The target is a secreted protein from Thalassomonas, possibly a single domain of it.

Target sequence: MSYSPVASALIALLACQDSAILQIAKASTPEKKAYFQRQEAKIMCCFLDLLNELSEEGQQQILKVVKVEI

Starting nanobody, numbered sequentially along its chain: QVQLVESGGGLVQPGGSLRLSCAASGFTISDYAMSWVRQAPGEGFEWVSSIYPDGLTLDGDSAKGRFTTSRDDAKNTLYLQMSNLQPEDTGVYYCATRTNDDDGRRYFSWGQGTQVTVSS

Co-folded model of the target and the binder:
């Protein structure tokens, strides 16, 4: 199964988000930590904007959104 | 197993306030970036705010100046204090975090959400 350009971008953004989270954990100064926190937030915004462009069906093909039942 | 349970939503008049809660289990919330995300009726998902392990919070444009994100590490609970609510804040509010399954697949873990309705 091939992915659309939007779906491929979403997959890449998850990897970028994980990299930003790693950089937050590794940051040696408060300034570096704050920088990567801001980058992580920007990645989140981009991810949601792109996710919103897909139909529910498209979203299901690209990303598993896990809602935990009570 | 990761669980996230949002609560505290309700019906309020414009200008009102609510405090949302997200009870987490299966992981320690102070070790992760935690976020609030919302979805208005018929609209897409919108990032509201995040809090990081060091306690720094970052707010989206919709939250700036009106919402405060905090957490109680002893209760493993995330909070969103909302003030000066307006009709455009109406929607379902989710707490979210990045998780991986046992196979290493990347997810967002979101709860069921809690409904906030602002109307006169």
């Amino acid at each position: 199964m091939s992915y659309s350009p939007v779906a491929s971008a979403l997959i890449a953004l998850l990897a970028c988000q994980d990299s930003a989270i790693l950089q937050i954990a590794k940051a040696s100064t408060p300034e570096k930590k704050a920088y990567f926190q801001r980058q992580e937030a920007k990645i989140m915004c981009c991810f949601l904007d792109l996710l919103n462009e897909l139909s529910e069906e498209g979203q299901q093909q690209i990303l598993k959104v896990v809602k935990v039942e009570i | 197993q990761v669980q996230l349970v949002e609560s505290g939503g309700g019906l309020v008049q414009p200008g009102g306030s609510l405090r949302l809660s997200c009870a987490a289990s299966g992981f320690t919330i102070s070790d992760y970036a935690m976020s609030w995300v919302r979805q208005a009726p018929g609209e897409g998902f919108e990032w509201v705010s995040s809090i990081y392990p060091d306690g720094l919070t970052l707010d989206g444009d919709s939250a700036k100046g009106r919402f405060t994100t905090s957490r109680d590490d002893a209760k493993n609970t995330l909070y969103l204090q909302m003030s000066n609510l307006q009709p455009e804040d109406t929607g379902v509010y989710y707490c979210a975090t990045r998780t991986n399954d046992d196979d290493g697949r990347r997810y967002f873990s979101w709860g069921q959400g809690t409904q906030v309705t602002v109307s006169s």

All structures and binding outcomes here are computed predictions, not laboratory measurements.

## Variant 1

Problem: In the binder's CDR3 loop, Arg106 touches target Leu14 and forms a salt bridge with Asp18, while Phe108 rests against target Leu14, Met44 and Phe47. What follows from editing Arg106 to Trp and Phe108 to His?

Solution: Predicted affinity rises, and this becomes the working design. Trp106 lies against target Asp18, Ile21 and Leu22, while His108 touches target Leu63 and makes a backbone-to-backbone hydrogen bond with Val66. The broad indole plausibly suits that partly hydrophobic helix surface, though neither edit can be credited alone.

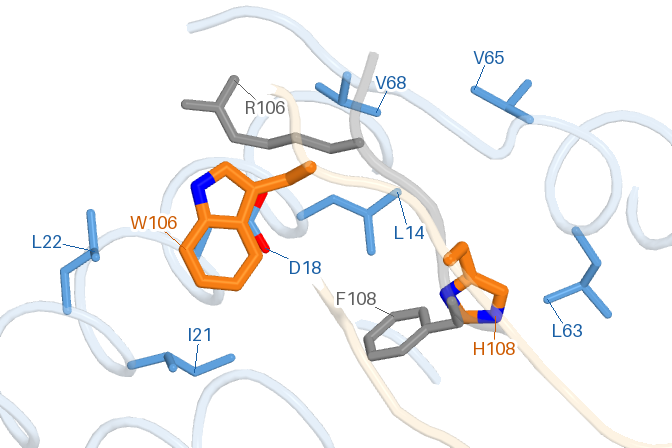
Arg106 to Trp and Phe108 to His, with old side chains gray, new ones orange, and target residues including Asp18, Ile21, Leu22 and Leu63 blue. Here and below, any dashes link polar atoms that lie close in one sampled model; the text counts only contacts that most of the models share.

## Variant 2

Problem: Tyr52 in CDR2 contacts target Ile24, Gln37 and Glu40, hydrogen bonding to Glu40 and the Gln37 backbone. How does Tyr52 to Ile fare?

Solution: Predicted affinity is far lower, so Tyr52 stays. Ile52 touches only target Gln37, and binder Asp54 and Leu58 lose their contacts with that residue. A short aliphatic chain probably cannot replace the ring's reach or its hydroxyl.

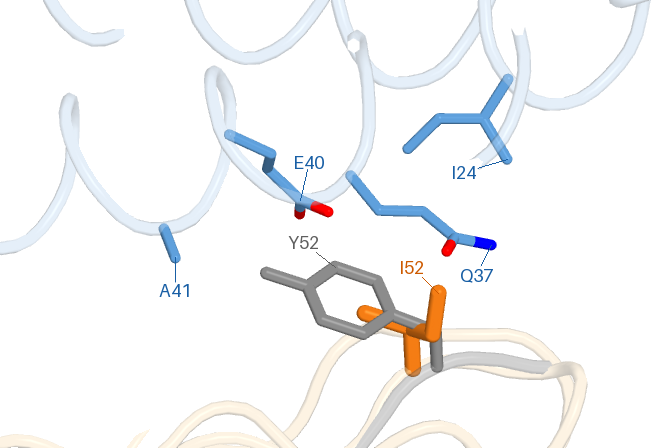
Tyr52 to Ile, with target Ile24, Gln37, Glu40 and Ala41.

## Variant 3

Problem: Leu56 in CDR2 leans on target Gln37. What does Leu56 to Tyr do?

Solution: The variant is expected to be a stronger binder, and Tyr56 joins the working design. It touches the same target residue as leucine, so the contacts do not explain the gain.

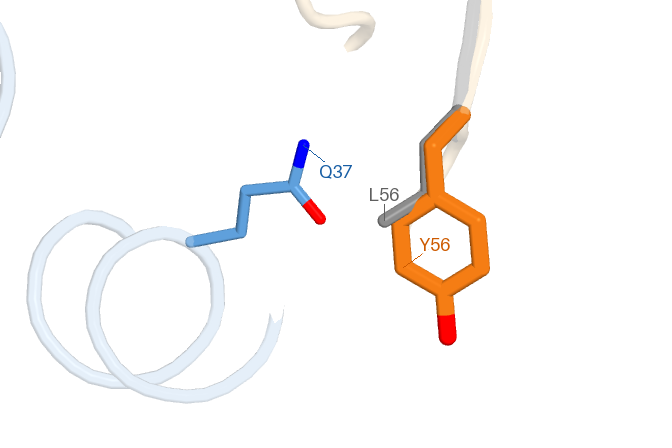
Leu56 to Tyr, beside target Gln37.

## Variant 4

Problem: Tyr107 in CDR3 has no consistent target contact in the working design. What happens with Tyr107 to Trp?

Solution: Predicted affinity is about the same, and Tyr107 is kept. Trp107 also finds no lasting partner, which may be why the larger ring adds nothing.

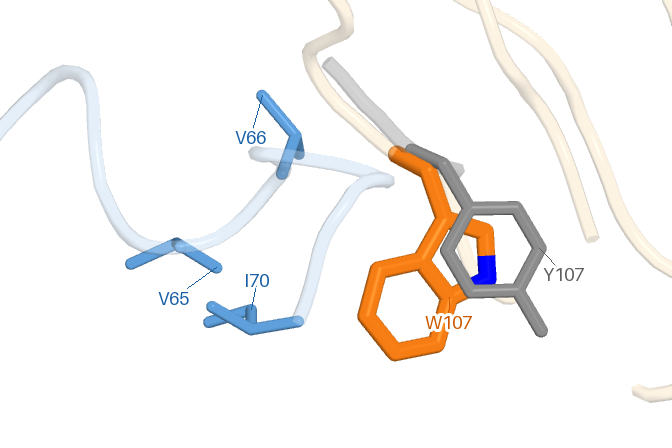
Tyr107 to Trp, with target Val65, Val66 and Ile70.

## Variant 5

Problem: Binder Trp106 covers target Asp18, Ile21 and Leu22. What is the effect of Trp106 to His?

Solution: Predicted affinity falls, so Trp106 remains. His106 reaches only target Asp18, while binder Arg98 gains a contact with target Gln17. Uncovering the two hydrophobic residues may be the cost, at least with the rest of the loop as it stands.

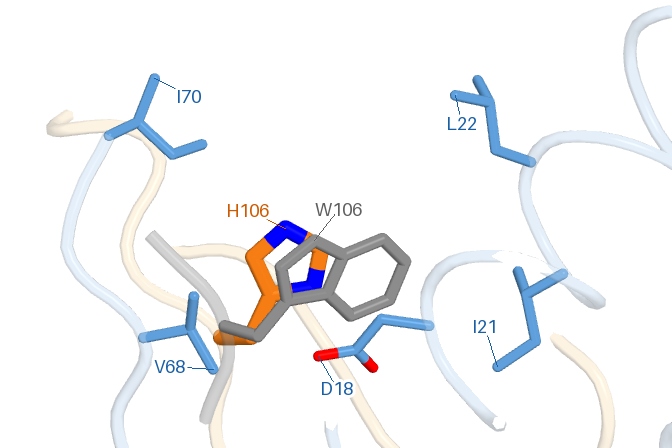
Trp106 to His, with target Asp18, Ile21 and Leu22.

## Variant 6

Problem: Binder Tyr56 sits against target Gln37. How does Tyr56 to Ser compare?

Solution: Predicted affinity holds roughly level, and the working design keeps Tyr56. Ser56 hydrogen bonds to target Gln37, so a polar contact may compensate for the lost ring.

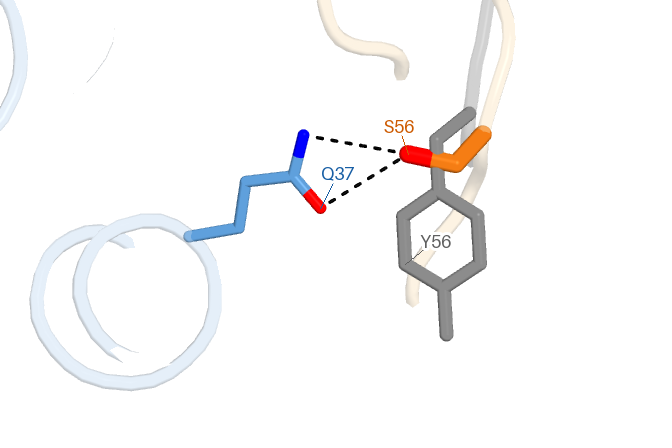
Tyr56 to Ser, beside target Gln37.

## Variant 7

Problem: Asp54 in CDR2 forms a salt bridge with target Lys33 and a hydrogen bond with target Gln37. What comes of Asp54 to Glu?

Solution: A weaker binder is expected, and Asp54 stays. Glu54 touches target Lys33 but makes neither polar interaction. The charge is unchanged, so the extra methylene probably puts the carboxylate out of position.

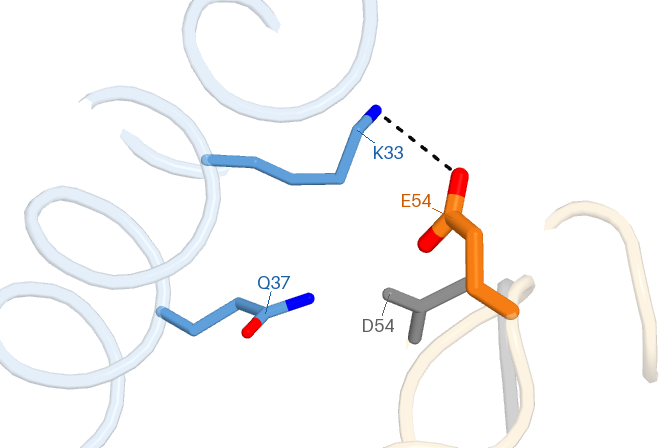
Asp54 to Glu, with target Lys33 and Gln37.

## Variant 8

Problem: Ser50 in CDR2 just grazes target Glu40. What does Ser50 to Gln bring?

Solution: Predicted affinity falls sharply, and Ser50 is retained. Gln50 hydrogen bonds to target Glu40, but binder Tyr52 stops packing against that residue and binder Asp54 loses its bond to target Gln37. The longer chain seems to gain its bond by disturbing its neighbours.

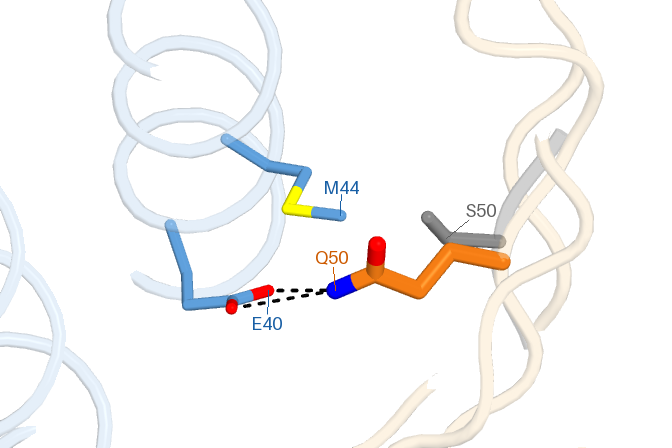
Ser50 to Gln, with target Glu40 and Met44.

## Variant 9

Problem: Neither Arg105 nor Tyr107 in CDR3 keeps regular contact with the target. What if Arg105 to Ile is combined with Tyr107 to Trp?

Solution: Predicted affinity is lower, and neither edit is kept. Trp107 rests on target Val66, which Ile105 only brushes. These contacts do not account for the loss. Since Trp107 alone is neutral, the cause may be Ile105 or the pairing.

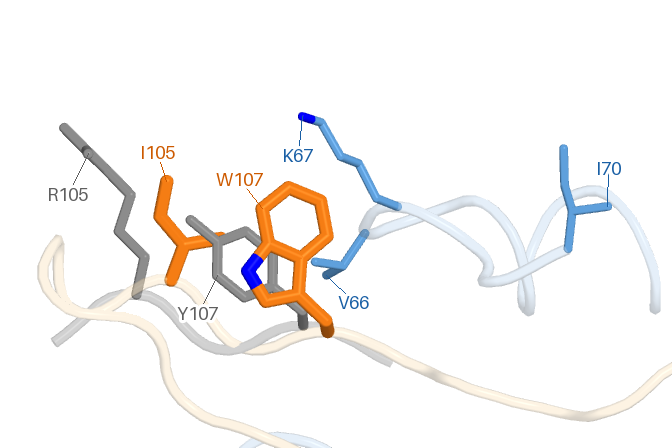
Arg105 to Ile and Tyr107 to Trp, with target Val66, Lys67 and Ile70.

## Variant 10

Problem: Arg98 in CDR3 touches target Leu14 and forms a salt bridge with target Asp18. How does Arg98 to Tyr turn out?

Solution: This variant is expected to bind more weakly, so Arg98 stays. Tyr98 contacts target Leu14, Gln17, Asp18 and Ile21, hydrogen bonding to Asp18 and the Leu14 backbone. However, the salt bridge is gone and binder Trp106 leaves target Ile21 and Leu22, losses that likely outweigh the additions.

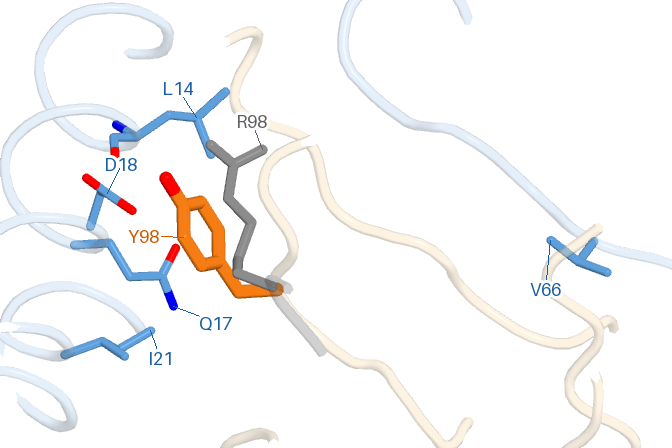
Arg98 to Tyr, with target Leu14, Gln17, Asp18 and Ile21.

## Variant 11

Problem: Binder Trp106 meets target Asp18, Ile21 and Leu22, and binder His108 meets target Leu63 and Val66. What results from Trp106 to His with His108 to Phe?

Solution: Predicted affinity falls, leaving the working design unchanged. The binder shifts, with His106 touching target Ala15 and hydrogen bonding to Asp18. Phe108 returns to target Leu14, Met44 and Phe47 and bonds through its backbone to Val66. His106 alone is already unfavourable in this setting, so the part played by Phe108 is unclear.

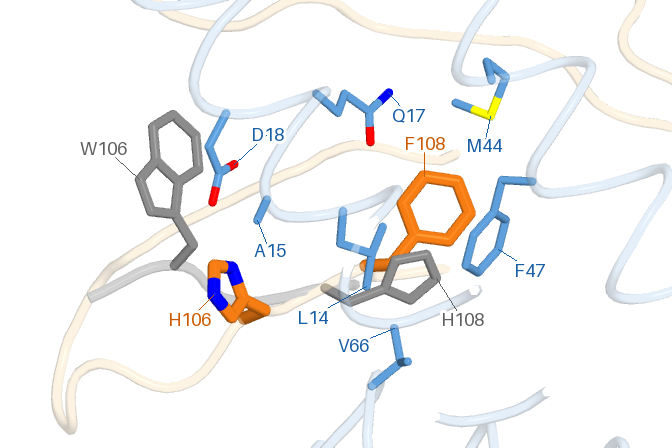
Trp106 to His and His108 to Phe, with target Leu14, Ala15, Asp18, Met44 and Phe47.

## Variant 12

Problem: Binder Arg105 has no stable partner on the target. What does Arg105 to Ile do alone?

Solution: There is little change in predicted affinity, and Arg105 remains. Ile105 merely skims target Glu69. Each edit of variant 9 is therefore neutral alone, suggesting that the loss there comes from combining them.

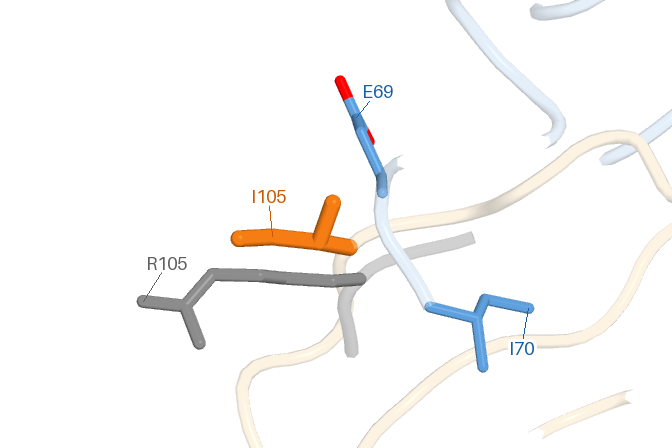
Arg105 to Ile, with target Glu69 and Ile70.

## Variant 13

Problem: Binder His108 lies against target Leu63 and Val66. What follows from His108 to Met?

Solution: Predicted affinity is lower, and the edit is dropped. Met108 contacts target Leu14, Met44 and Phe47 instead. The binder repositions, and its Trp106 trades target Asp18, Ile21 and Leu22 for Ile11. Reaching this hydrophobic patch from position 108 may pull the loop from a better placement.

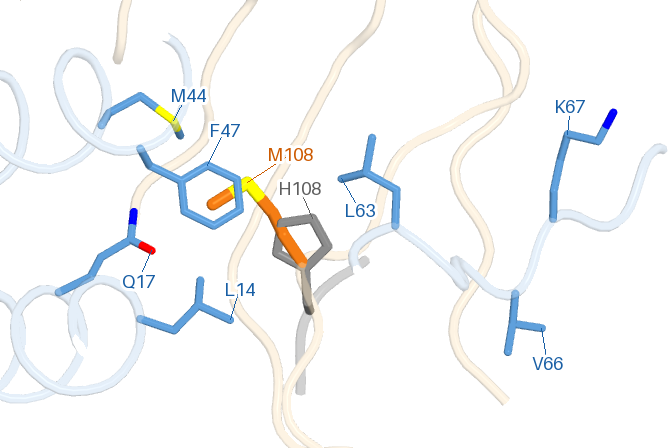
His108 to Met, with target Leu14, Met44, Phe47, Leu63 and Val66.

## Variant 14

Problem: Binder Tyr56 touches target Gln37, while binder Trp106 spans target Asp18, Ile21 and Leu22. How do Tyr56 to Asp and Trp106 to Thr fare together?

Solution: The pair is expected to give a weaker binder and is not carried forward. Asp56 forms a salt bridge with target Lys33, but binder Asp54 loses its bond to target Gln37, and Thr106 hardly reaches target Asp18 and Val66. Either the lost packing or the two nearby acids could be responsible.

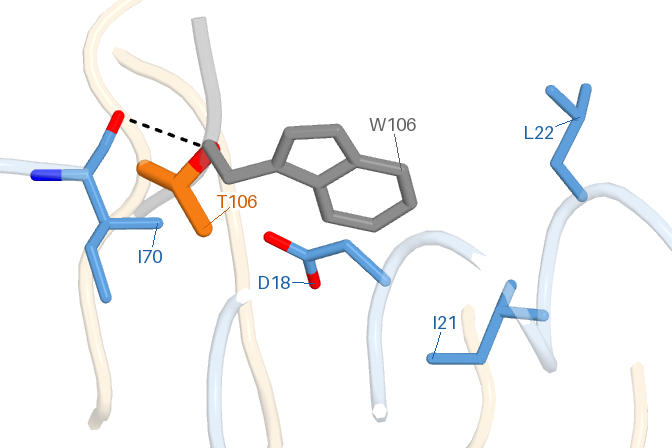
Trp106 to Thr, with target Asp18, Ile21 and Leu22.

## Variant 15

Problem: Binder His108 contacts target Leu63 and Val66. What happens with His108 to Ser?

Solution: Predicted affinity is higher, and Ser108 enters the working design. It touches only target Val66, so added contact is not the explanation. A small side chain may let the loop settle more easily, consistent with the result for methionine.

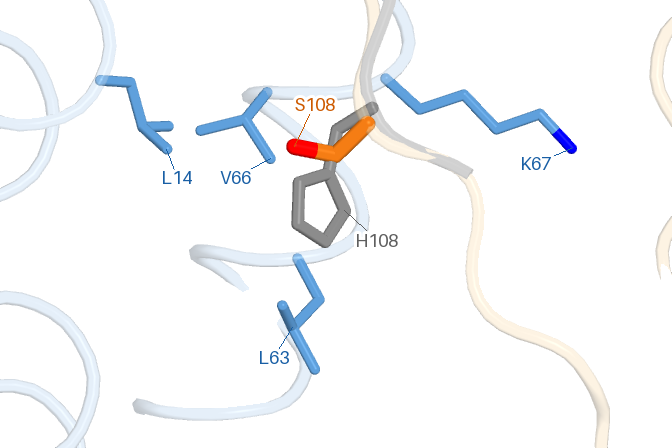
His108 to Ser, with target Leu14, Leu63, Val66 and Lys67.

## Variant 16

Problem: Binder Ser50 makes only glancing contact with target Glu40. What is the effect of Ser50 to Pro?

Solution: A much weaker binder is expected, so Ser50 stays. Pro50 has no persistent target contact, and binder Leu58 loses target Gln37 and Arg38. Proline restricts the backbone and lacks an amide hydrogen, so, like glutamine, it may upset the arrangement of CDR2.

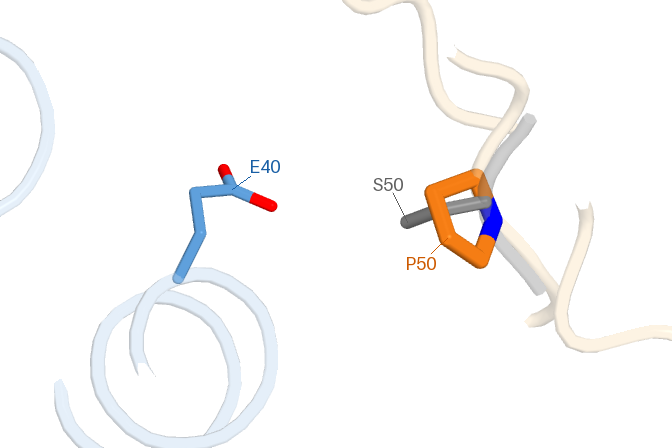
Ser50 to Pro, with target Glu40.

## Variant 17

Problem: Binder Tyr56 rests on target Gln37. How does Tyr56 to Phe compare?

Solution: Predicted affinity is essentially unchanged, and Tyr56 is kept. Phe56 also rests on target Gln37, suggesting that the tyrosine hydroxyl contributes little.

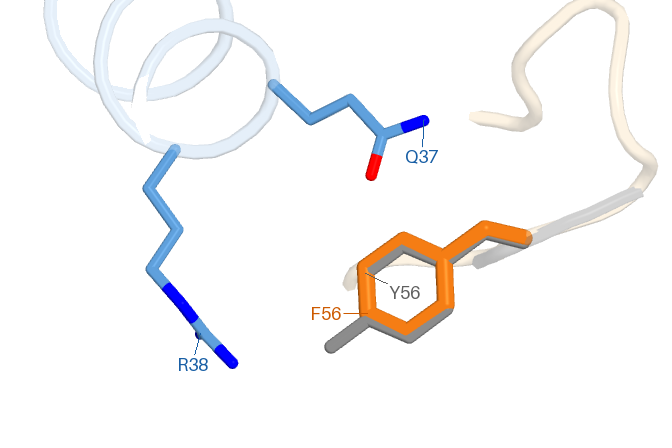
Tyr56 to Phe, with target Gln37 and Arg38.

## Variant 18

Problem: Binder Trp106 still covers target Asp18, Ile21 and Leu22. What does Trp106 to His do now that the working design has Ser108?

Solution: Predicted affinity stays about level, and Trp106 remains. His106 touches only target Asp18, as in variant 5, so its contacts do not explain the different outcome. The value of the larger ring appears to depend on the binder's residue at 108.

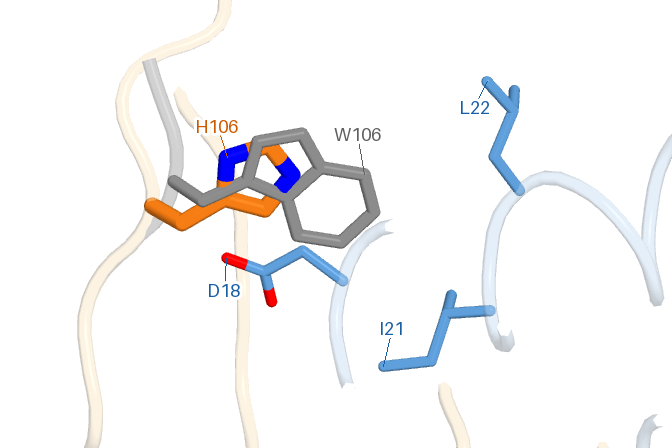
Trp106 to His, with target Asp18, Ile21 and Leu22.

## Variant 19

Problem: Binder Arg98 lies against target Leu14 and pairs with the charge of target Asp18. What comes of Arg98 to Ile?

Solution: Predicted affinity falls steeply, and Arg98 is retained. Ile98 touches target Gln17, the binder shifts, and its Trp106 moves from target Ile21 and Leu22 to Leu14 and Ala15. Together with the tyrosine result, this suggests that the salt bridge helps position CDR3.

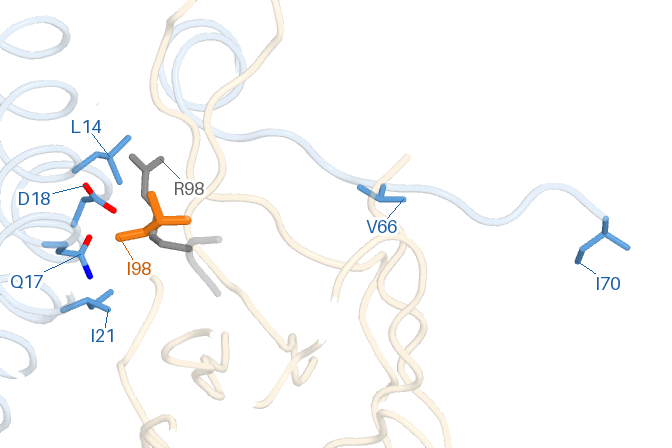
Arg98 to Ile, with target Leu14, Gln17, Asp18 and Ile21.

## What this target wants

The best design is variant 15, which differs from the start by Leu56 to Tyr, Arg106 to Trp and Phe108 to Ser. Its predicted affinity is far higher than the starting design's, and its interface is modelled with confidence.

Final sequence: QVQLVESGGGLVQPGGSLRLSCAASGFTISDYAMSWVRQAPGEGFEWVSSIYPDGYTLDGDSAKGRFTTSRDDAKNTLYLQMSNLQPEDTGVYYCATRTNDDDGRWYSSWGQGTQVTVSS

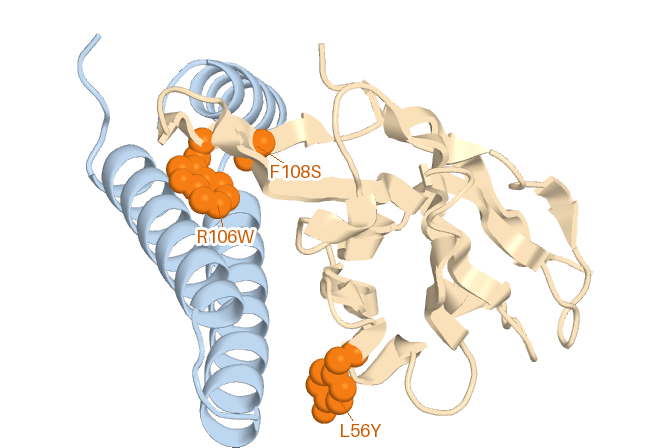
The final complex, with the target pale blue, the binder pale orange, and side chains that differ from the start as orange spheres.

In the binder's CDR2, the predictions favor precise polar contacts: Tyr52 against target Ile24, Gln37 and Glu40, and the short acid Asp54 at target Lys33 and Gln37, with a small Ser50 alongside. Binder position 56 is more tolerant, with tyrosine preferred to leucine and roughly matched by serine or phenylalanine.

In CDR3, they favor a positively charged Arg98 paired with target Asp18, a small serine at 108 beside target Val66, and Trp106 over target Ile21 and Leu22, although His106 does about as well once Ser108 is present. The binder's framework residues Val37, Phe45, Trp47 and Trp110 add hydrophobic contact around target Met44, Leu48, Leu51 and Leu63, but no variant tests them.

The predictions argue most strongly against isoleucine at binder positions 52 or 98 and glutamine or proline at 50. They also disfavor Glu54, Tyr98, Met108, and Ile105 together with Trp107. Several of these edits gain contacts while displacing those of other residues, so a new side chain is best judged by its modelled effect on the whole interface.